The target is an IPExxxVDY family protein from Flavobacteriaceae.

Target sequence: MVAVHKITNDFYEDTFDLVALHSSLEDYALAYALNLGLKTQFKRCRKDLDLSGHVSVPIFEWKDDINDRYWTLFTNNGFVEDTAERNGLFQNEPSFTTFHMVPEHRDVDYFLKIEQDGFINMENLVKTLQNIPKIITAYAIETDKLKSKNNLIF

Starting minibinder sequence: SPDEEADRIRAEFIRRFREYLREKAGRGEEITKEDLFDALDELLAMRLIPIEHLFLLIADIKQVFAEEVAAAQ

Computed backbone of the complex, before any changes:
């Protein structure tokens, strides 16, 4: 009876911490900057995140087995090629619409997502990120109020 | 200087990557997108080049890949 209660409480693994990153670096350069400045081991996932069958988002990941954490880095912004944009006078020109993983934070360039069973000192993480060259700013985002939270469960 | 060392590291990386792709093609093996991703993953593990110089290396890796794919056709 007691062990069942403890196990049930310990299996809630659907929460994560989220950090917004503002940087003009391209994705590989940002992953490199994080590996250098945070001592992470981000590598590109061979499978992109597929949203709604229309958008593929490159994802960088690091499974930190020592601390039992799973880190994911991805762009907030993407492009969706839209065939409806061929209706104008210049129908041979390709056209794109923008896509955001978190539309309520359109100004964010990248997100750093951290899944864990324990404690992470978010204040120290953010401070370290803010000192990495070419990261303009970093801050934690409260995930419980995100309308687009389901985009980030992958 | 740090810039000269970064340039040397970049040049050596590119030389090794081009040689690898040419040897692979010379064995009759297809150069694939996995070769590009493997090179970029090696870069992510290096921690030897300041971020300011990284853009050139990334661009060079992609350019060498494209050149060697075209040459193998």
């Amino acid at each position: 009876m007691v062990a069942v209660h403890k196990i049930t409480n310990d299996f809630y693994e659907d929460t994560f911490d989220l950090v917004a990153l503002h940087s003009s670096l391209e994705d590989y350069a940002l992953a490199y900057a994080l590996n250098l400045g945070l001592k992470t081991q981000f590598k590109r996932c061979r499978k992109d995140l597929d949203l709604s069958g229309h958008v593929s988002v490159p994802i960088f990941e690091w499974k930190d087995d020592i601390n039992d954490r799973y880190w994911t880095l991805f762009t907030n912004n993407g492009f969706v090629e839209d065939t409806a944009e061929r209706n104008g006078l210049f129908q041979n020109e390709p056209s794109f619409t923008t896509f955001h993983m978190v539309p309520e934070h359109r100004d964010v360039d990248y997100f750093l997502k951290i899944e864990q069973d324990g404690f992470i000192n978010m204040e120290n993480l953010v401070k370290t990120l803010q000192n990495i060259p070419k990261i303009i700013t970093a801050y934690a985002i409260e995930t419980d109020k995100l309308k687009s939270k389901n985009n980030l469960i992958f | 200087s740090p810039d000269e060392e970064a340039d040397r590291i970049r040049a050596e990386f590119i030389r090794r990557f081009r040689e690898y792709l040419r040897e692979k093609a010379g064995r009759g093996e297809e150069i694939t997108k996995e070769d590009l991703f493997d090179a970029l993953d090696e870069l992510l593990a290096m921690r030897l080049i300041p971020i300011e110089h990284l853009f050139l290396l990334i661009a060079d890796i992609k350019q060498v890949f494209a050149e060697e794919v075209a040459a193998a056709q």

All structures and outcomes described here are computed predictions, and none has been tested experimentally.

## Trial 1: Phe37Tyr

The binder with Phe37Tyr is predicted to be a hit comparable to the starting design. On the binder's second helix, Phe37 rests against the target's Arg44 and Arg46, and tyrosine does the same. The added hydroxyl seems to contribute little, so the starting design remains the parent sequence, the best so far, on which the next swap is made.

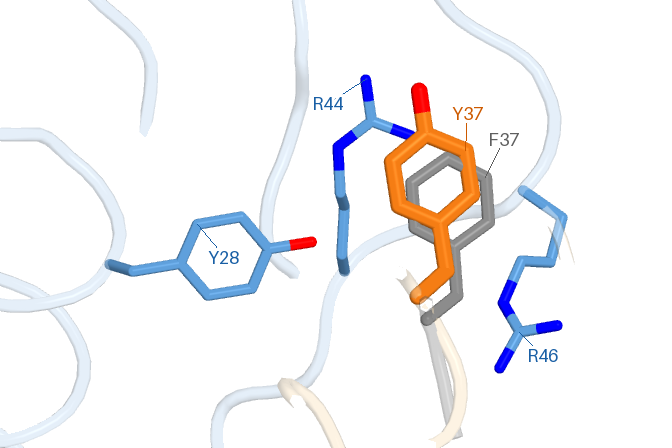
Phe37Tyr, with the old side chain in gray, the new one in orange, and target residues Tyr28, Arg44 and Arg46 in blue. Here and below, any dashes link polar atoms that lie close in one sampled model; the text counts only contacts that most of the models share.

## Trial 2: Glu34Tyr

In a word, the prediction for Glu34Tyr is better. Glu34, on helix 2, forms a salt bridge with the target's Arg46, whereas tyrosine packs against that arginine. Elsewhere, the binder's Asp41 loses its own bridge to Arg46, and its Leu43 loses contact with target Tyr32. These losses make the gain hard to explain, though this acidic stretch of helix may benefit from shedding a charge. The swap is carried forward.

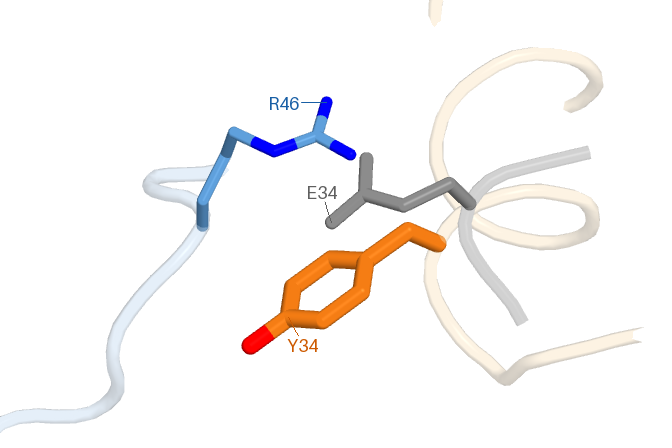
Glu34Tyr beside the target's Arg46.

## Trial 3: Asp41Asn

If Asp41Asn is applied to the binder, predicted binding goes up sharply. Asp41, on helix 2, hydrogen-bonds to the backbone of target Arg44. Asparagine keeps that bond and also packs against target Lys43 and Arg44. The binder's Leu48 gains a backbone hydrogen bond to target Tyr32, while its Leu44 loses touch with Lys43. A neutral amide is cheaper to bury than a carboxylate and can donate hydrogen bonds, which may explain the gain. Asn41 joins the parent sequence.

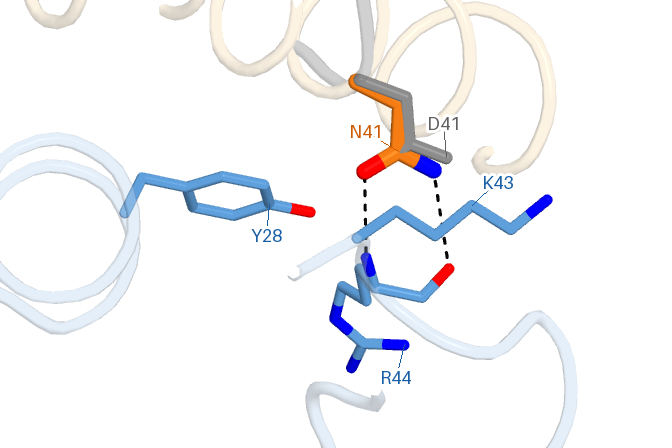
Asp41Asn with the target's Tyr28, Lys43 and Arg44.

## Trial 4: Ile58Tyr

In the Ile58Tyr variant, modelled recognition of the target is far poorer than in the parent sequence. Ile58, on helix 3, sits against the target's Glu26, Tyr28 and Ala29. With tyrosine, the binder cannot be placed reliably, so its new contacts are unknown. The large, rigid ring probably does not fit, and Ile58 stays.

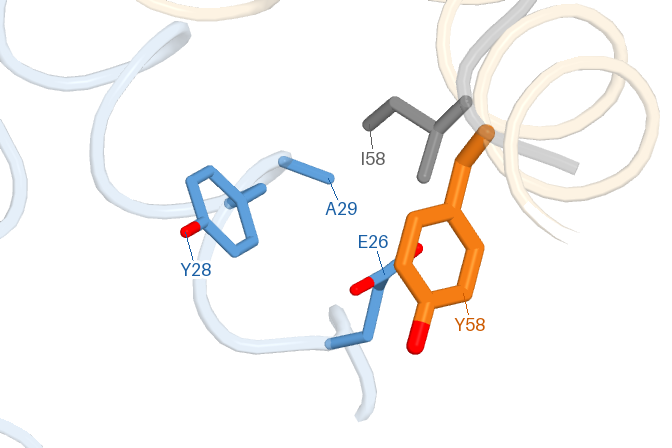
Ile58Tyr laid onto the parent's pose, with the target's Glu26, Tyr28 and Ala29.

## Trial 5: Asn41Trp

Asn41Trp is expected to render the binder much less potent at binding than the parent sequence. Asparagine lies close to target Lys43 and Arg44, bonding to the latter's backbone, but the variant yields no trustworthy bound arrangement. An indole is plausibly too bulky for such a close approach. Asn41 is retained.

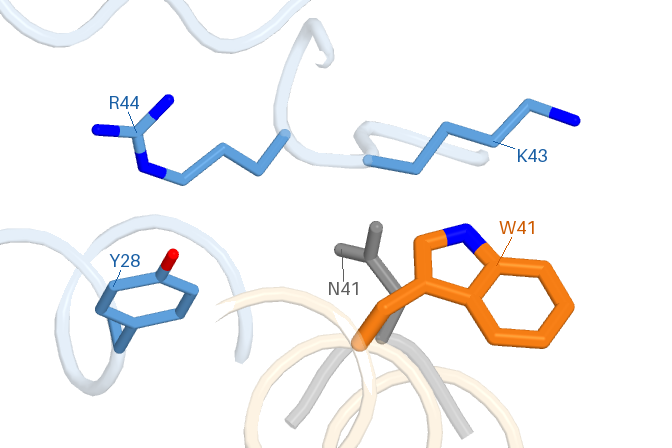
Asn41Trp with the target's Tyr28, Lys43 and Arg44.

## Trial 6: Leu40Tyr

Relative to the parent sequence, Leu40Tyr is predicted to bind far worse. Both side chains reach from helix 2 to the target's Tyr28, although in the variant the binder's Ile58 loses contact with target Glu26. That small change hardly explains so large a drop. One possibility is that the hydroxyl is buried without a partner. The swap is dropped.

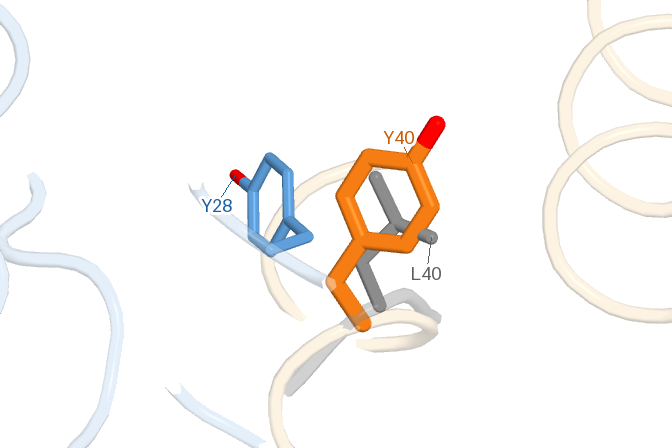
Leu40Tyr beside the target's Tyr28.

## Trial 7: Lys62Tyr

The binder with Lys62Tyr is modelled as a hit on a par with the parent sequence. Lys62, on helix 3, forms a salt bridge with target Glu26, while tyrosine only grazes target Tyr28. The bridge appears dispensable, as ion pairs exposed to water often are. With nothing gained, Lys62 stays.

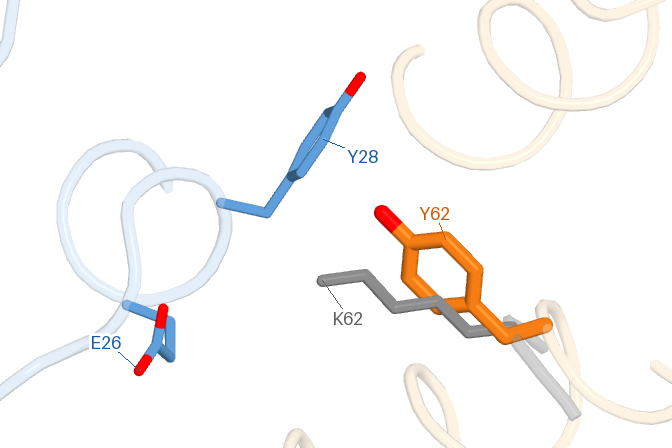
Lys62Tyr with the target's Glu26 and Tyr28.

## Trial 8: Ile58Val

For Ile58Val, the computed verdict is worse. Isoleucine packs against target Glu26, Tyr28 and Ala29, whereas valine, one carbon smaller, just brushes the first two and misses Ala29. Together with the tyrosine result, this suggests a space that must be filled without crowding. The parent sequence keeps Ile58.

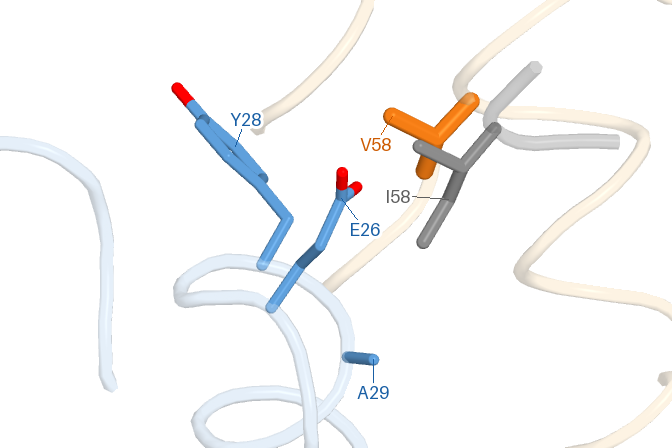
Ile58Val with the target's Glu26, Tyr28 and Ala29.

## Trial 9: Leu54Ala/Phe55Glu

When Leu54Ala/Phe55Glu is applied, predicted binding goes up. Both helix 3 positions give up contact with target Ala29. Ala54 still touches target Tyr32, and Glu55 stays against target Leu25 while adding a salt bridge to target Lys134.

Elsewhere, the binder's Leu43 and Leu44 regain target Tyr32 and Lys43, respectively. Its loop residue Arg47 gains a hydrogen bond to the backbone of target Lys39, and its Ile58 loses target Glu26. The new charge pair may help, or smaller side chains may let the helices settle differently, but neither swap can be credited alone. Both are carried forward.

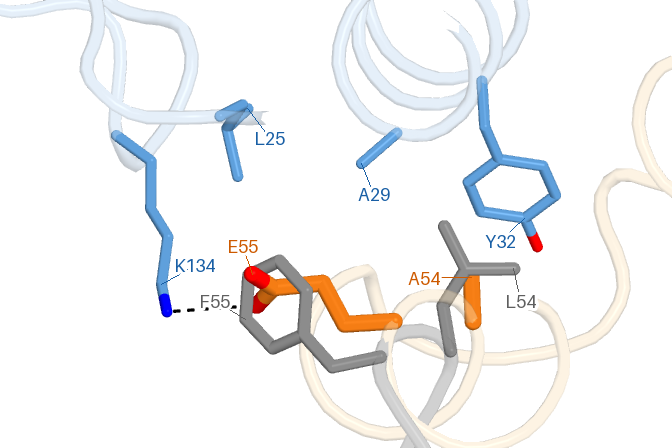
Leu54Ala/Phe55Glu with the target's Leu25, Ala29, Tyr32 and Lys134.

## Trial 10: Tyr34Asn

In the Tyr34Asn variant, predicted recognition is about equal to that of the parent sequence. Asparagine keeps tyrosine's contact with target Arg46 and adds a hydrogen bond to it. The binder's Phe37 also reaches Arg46, while its Arg47 loses the bond to target Lys39. A ring seems unnecessary at position 34, but Tyr34 remains.

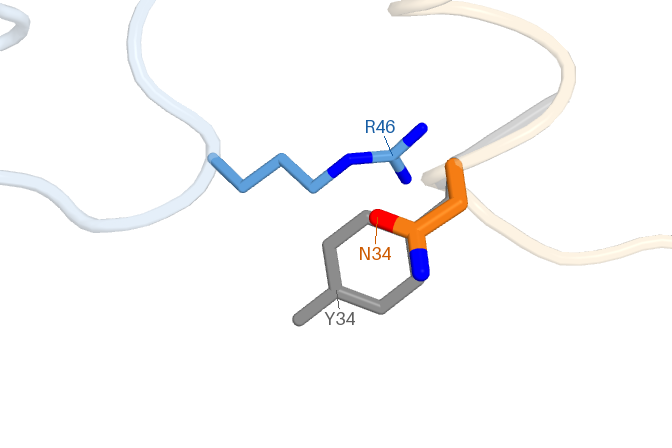
Tyr34Asn beside the target's Arg46.

## Trial 11: Tyr34Gln

Tyr34Gln is expected to leave the binder about as potent as the parent sequence. Glutamine only skims target Arg46, the binder's Asp38 loses its salt bridge to that arginine, and its Arg47 lets go of target Lys39. Close packing from position 34 therefore appears to matter little. The swap is not kept.

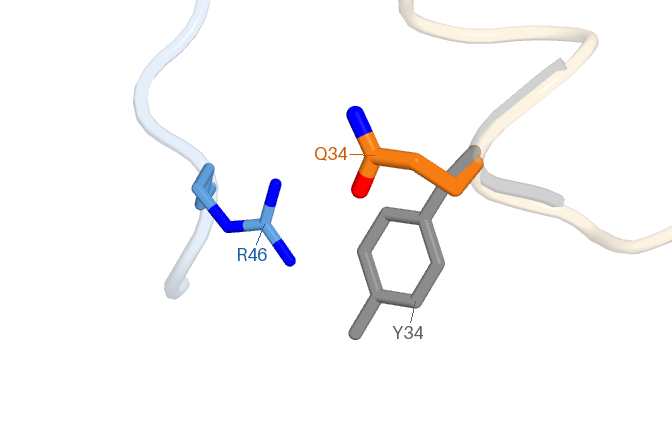
Tyr34Gln beside the target's Arg46.

## Trial 12: Tyr34Trp

Relative to the parent sequence, Tyr34Trp is predicted to bind about the same. Tryptophan lies against target Arg46 as tyrosine does. The binder's Phe37 gains contact with Arg46, and its Arg47 parts from target Lys39. Neutral residues of very different sizes now perform alike, suggesting that the earlier gain comes from removing glutamate. Tyr34 stays.

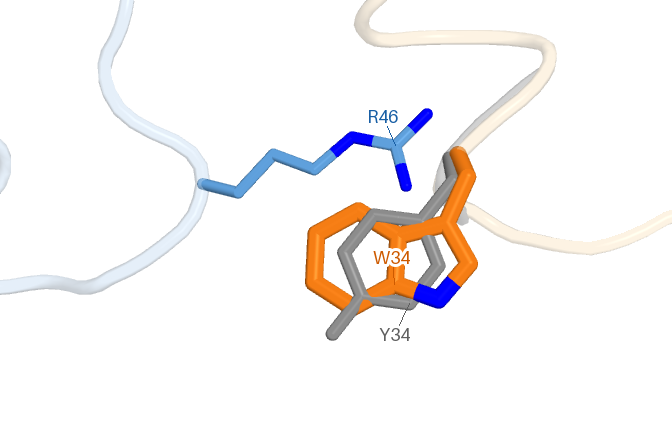
Tyr34Trp beside the target's Arg46.

## Trial 13: Leu40Phe

The binder with Leu40Phe is computed to be a hit comparable to the parent sequence. Phenylalanine preserves the contact with target Tyr28, although the binder's Leu44 loses Tyr28 and its Arg47 loses target Lys39. Tolerance of this ring points to the hydroxyl as tyrosine's problem, with the caveat that the two trials have different parents. Leu40 is retained.

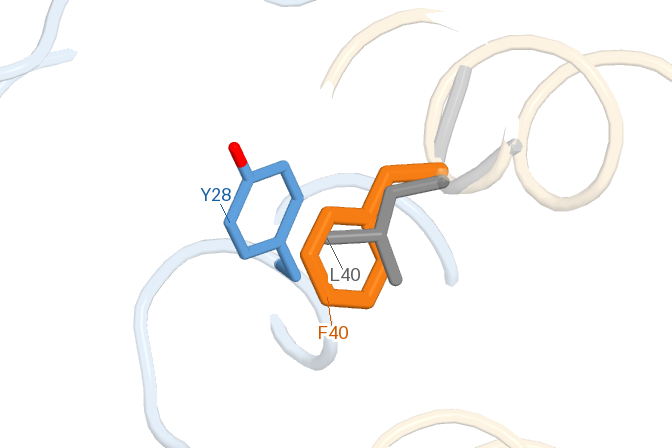
Leu40Phe beside the target's Tyr28.

## Trial 14: Leu40Phe/Ile58Met

Summed up in a word, the predicted effect of Leu40Phe/Ile58Met is neutral. Phe40 again meets target Tyr28, and Met58 extends isoleucine's contacts with target Tyr28 and Ala29 to Tyr32. The binder's Ile51 also gains Tyr32, but its Leu44 loses target Lys43, and its Arg47 loses bonds to the backbone of target Asn35 and Lys39. Since Leu40Phe alone is neutral, methionine seems acceptable, perhaps because it flexes to fill the space. Neither swap is kept.

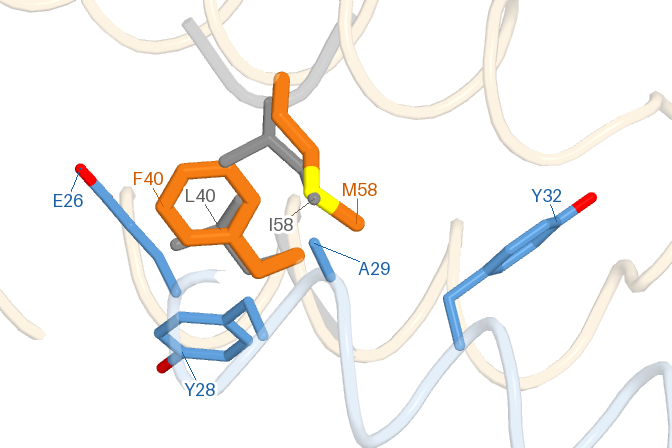
Leu40Phe/Ile58Met with the target's Glu26, Tyr28, Ala29 and Tyr32.

## Trial 15: Phe37Asp

If Phe37Asp is applied, modelled binding stays roughly flat. Packing against target Arg44 gives way to a salt bridge with it. The binder's Glu55 adds packing against target Lys134, while its Arg47 disengages from target Lys39. The ion pair may simply compensate for the lost ring, and Phe37 stays.

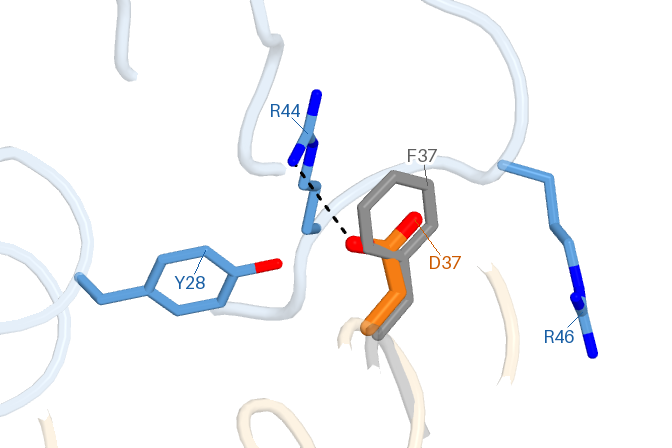
Phe37Asp with the target's Tyr28, Arg44 and Arg46.

## Trial 16: Glu55His

Glu55His is predicted to leave binding potency near that of the parent sequence. Histidine keeps the contact with target Leu25 and trades the salt bridge to target Lys134 for packing against target Ala29. The bridge thus seems replaceable, which cautions against crediting it for the gain in trial 9. Glu55 is retained.

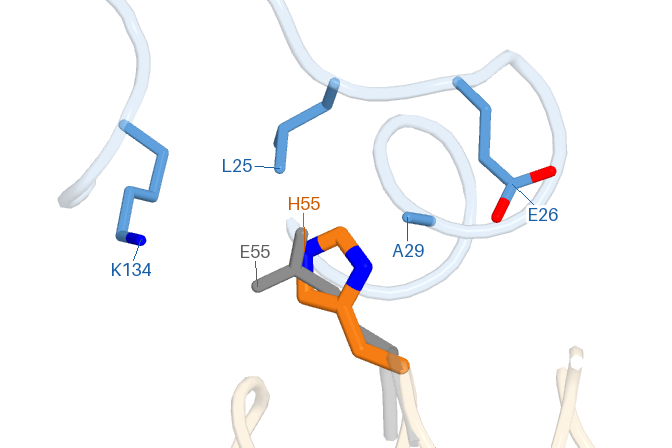
Glu55His with the target's Leu25, Glu26, Ala29 and Lys134.

## What the predictions favor

The best design overall carries Glu34Tyr/Asp41Asn/Leu54Ala/Phe55Glu and is predicted to bind far better than the starting design.

Final sequence: SPDEEADRIRAEFIRRFREYLREKAGRGEEITKYDLFDALNELLAMRLIPIEHAELLIADIKQVFAEEVAAAQ

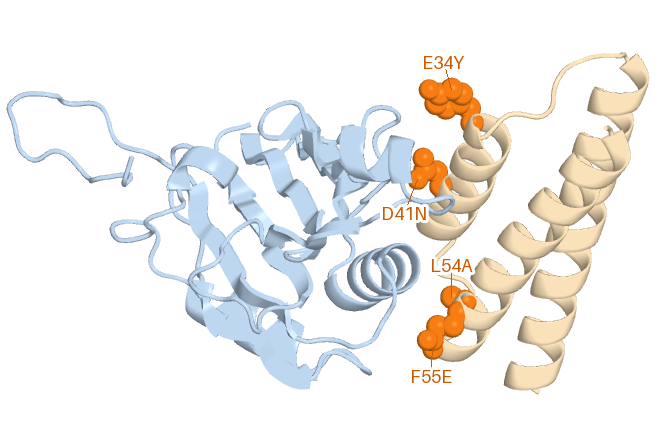
The whole final complex, with the target in pale blue, the binder in pale orange and the side chains that differ from the start as orange spheres.

Among the binder positions tried, 40, 41 and 58 matter most. The predictions favor a small, neutral amide at 41, bonded to the backbone of target Arg44. Around target Tyr28, they favor well-fitted hydrophobic side chains: leucine or phenylalanine at 40, and isoleucine or apparently methionine at 58. The binder's Leu44, Arg47, Ile49 and Ile51 also engage the target's helix and the following loop, but their preferences are untested.

Other binder positions are more permissive. Position 34 does well with every uncharged residue tried, and Ala54 is favored in combination with glutamate or histidine at 55. Salt bridges from 37, 55 and 62 appear optional. The predictions argue against glutamate at 34, aspartate or tryptophan at 41, tyrosine at 40 or 58, and shortening 58 to valine.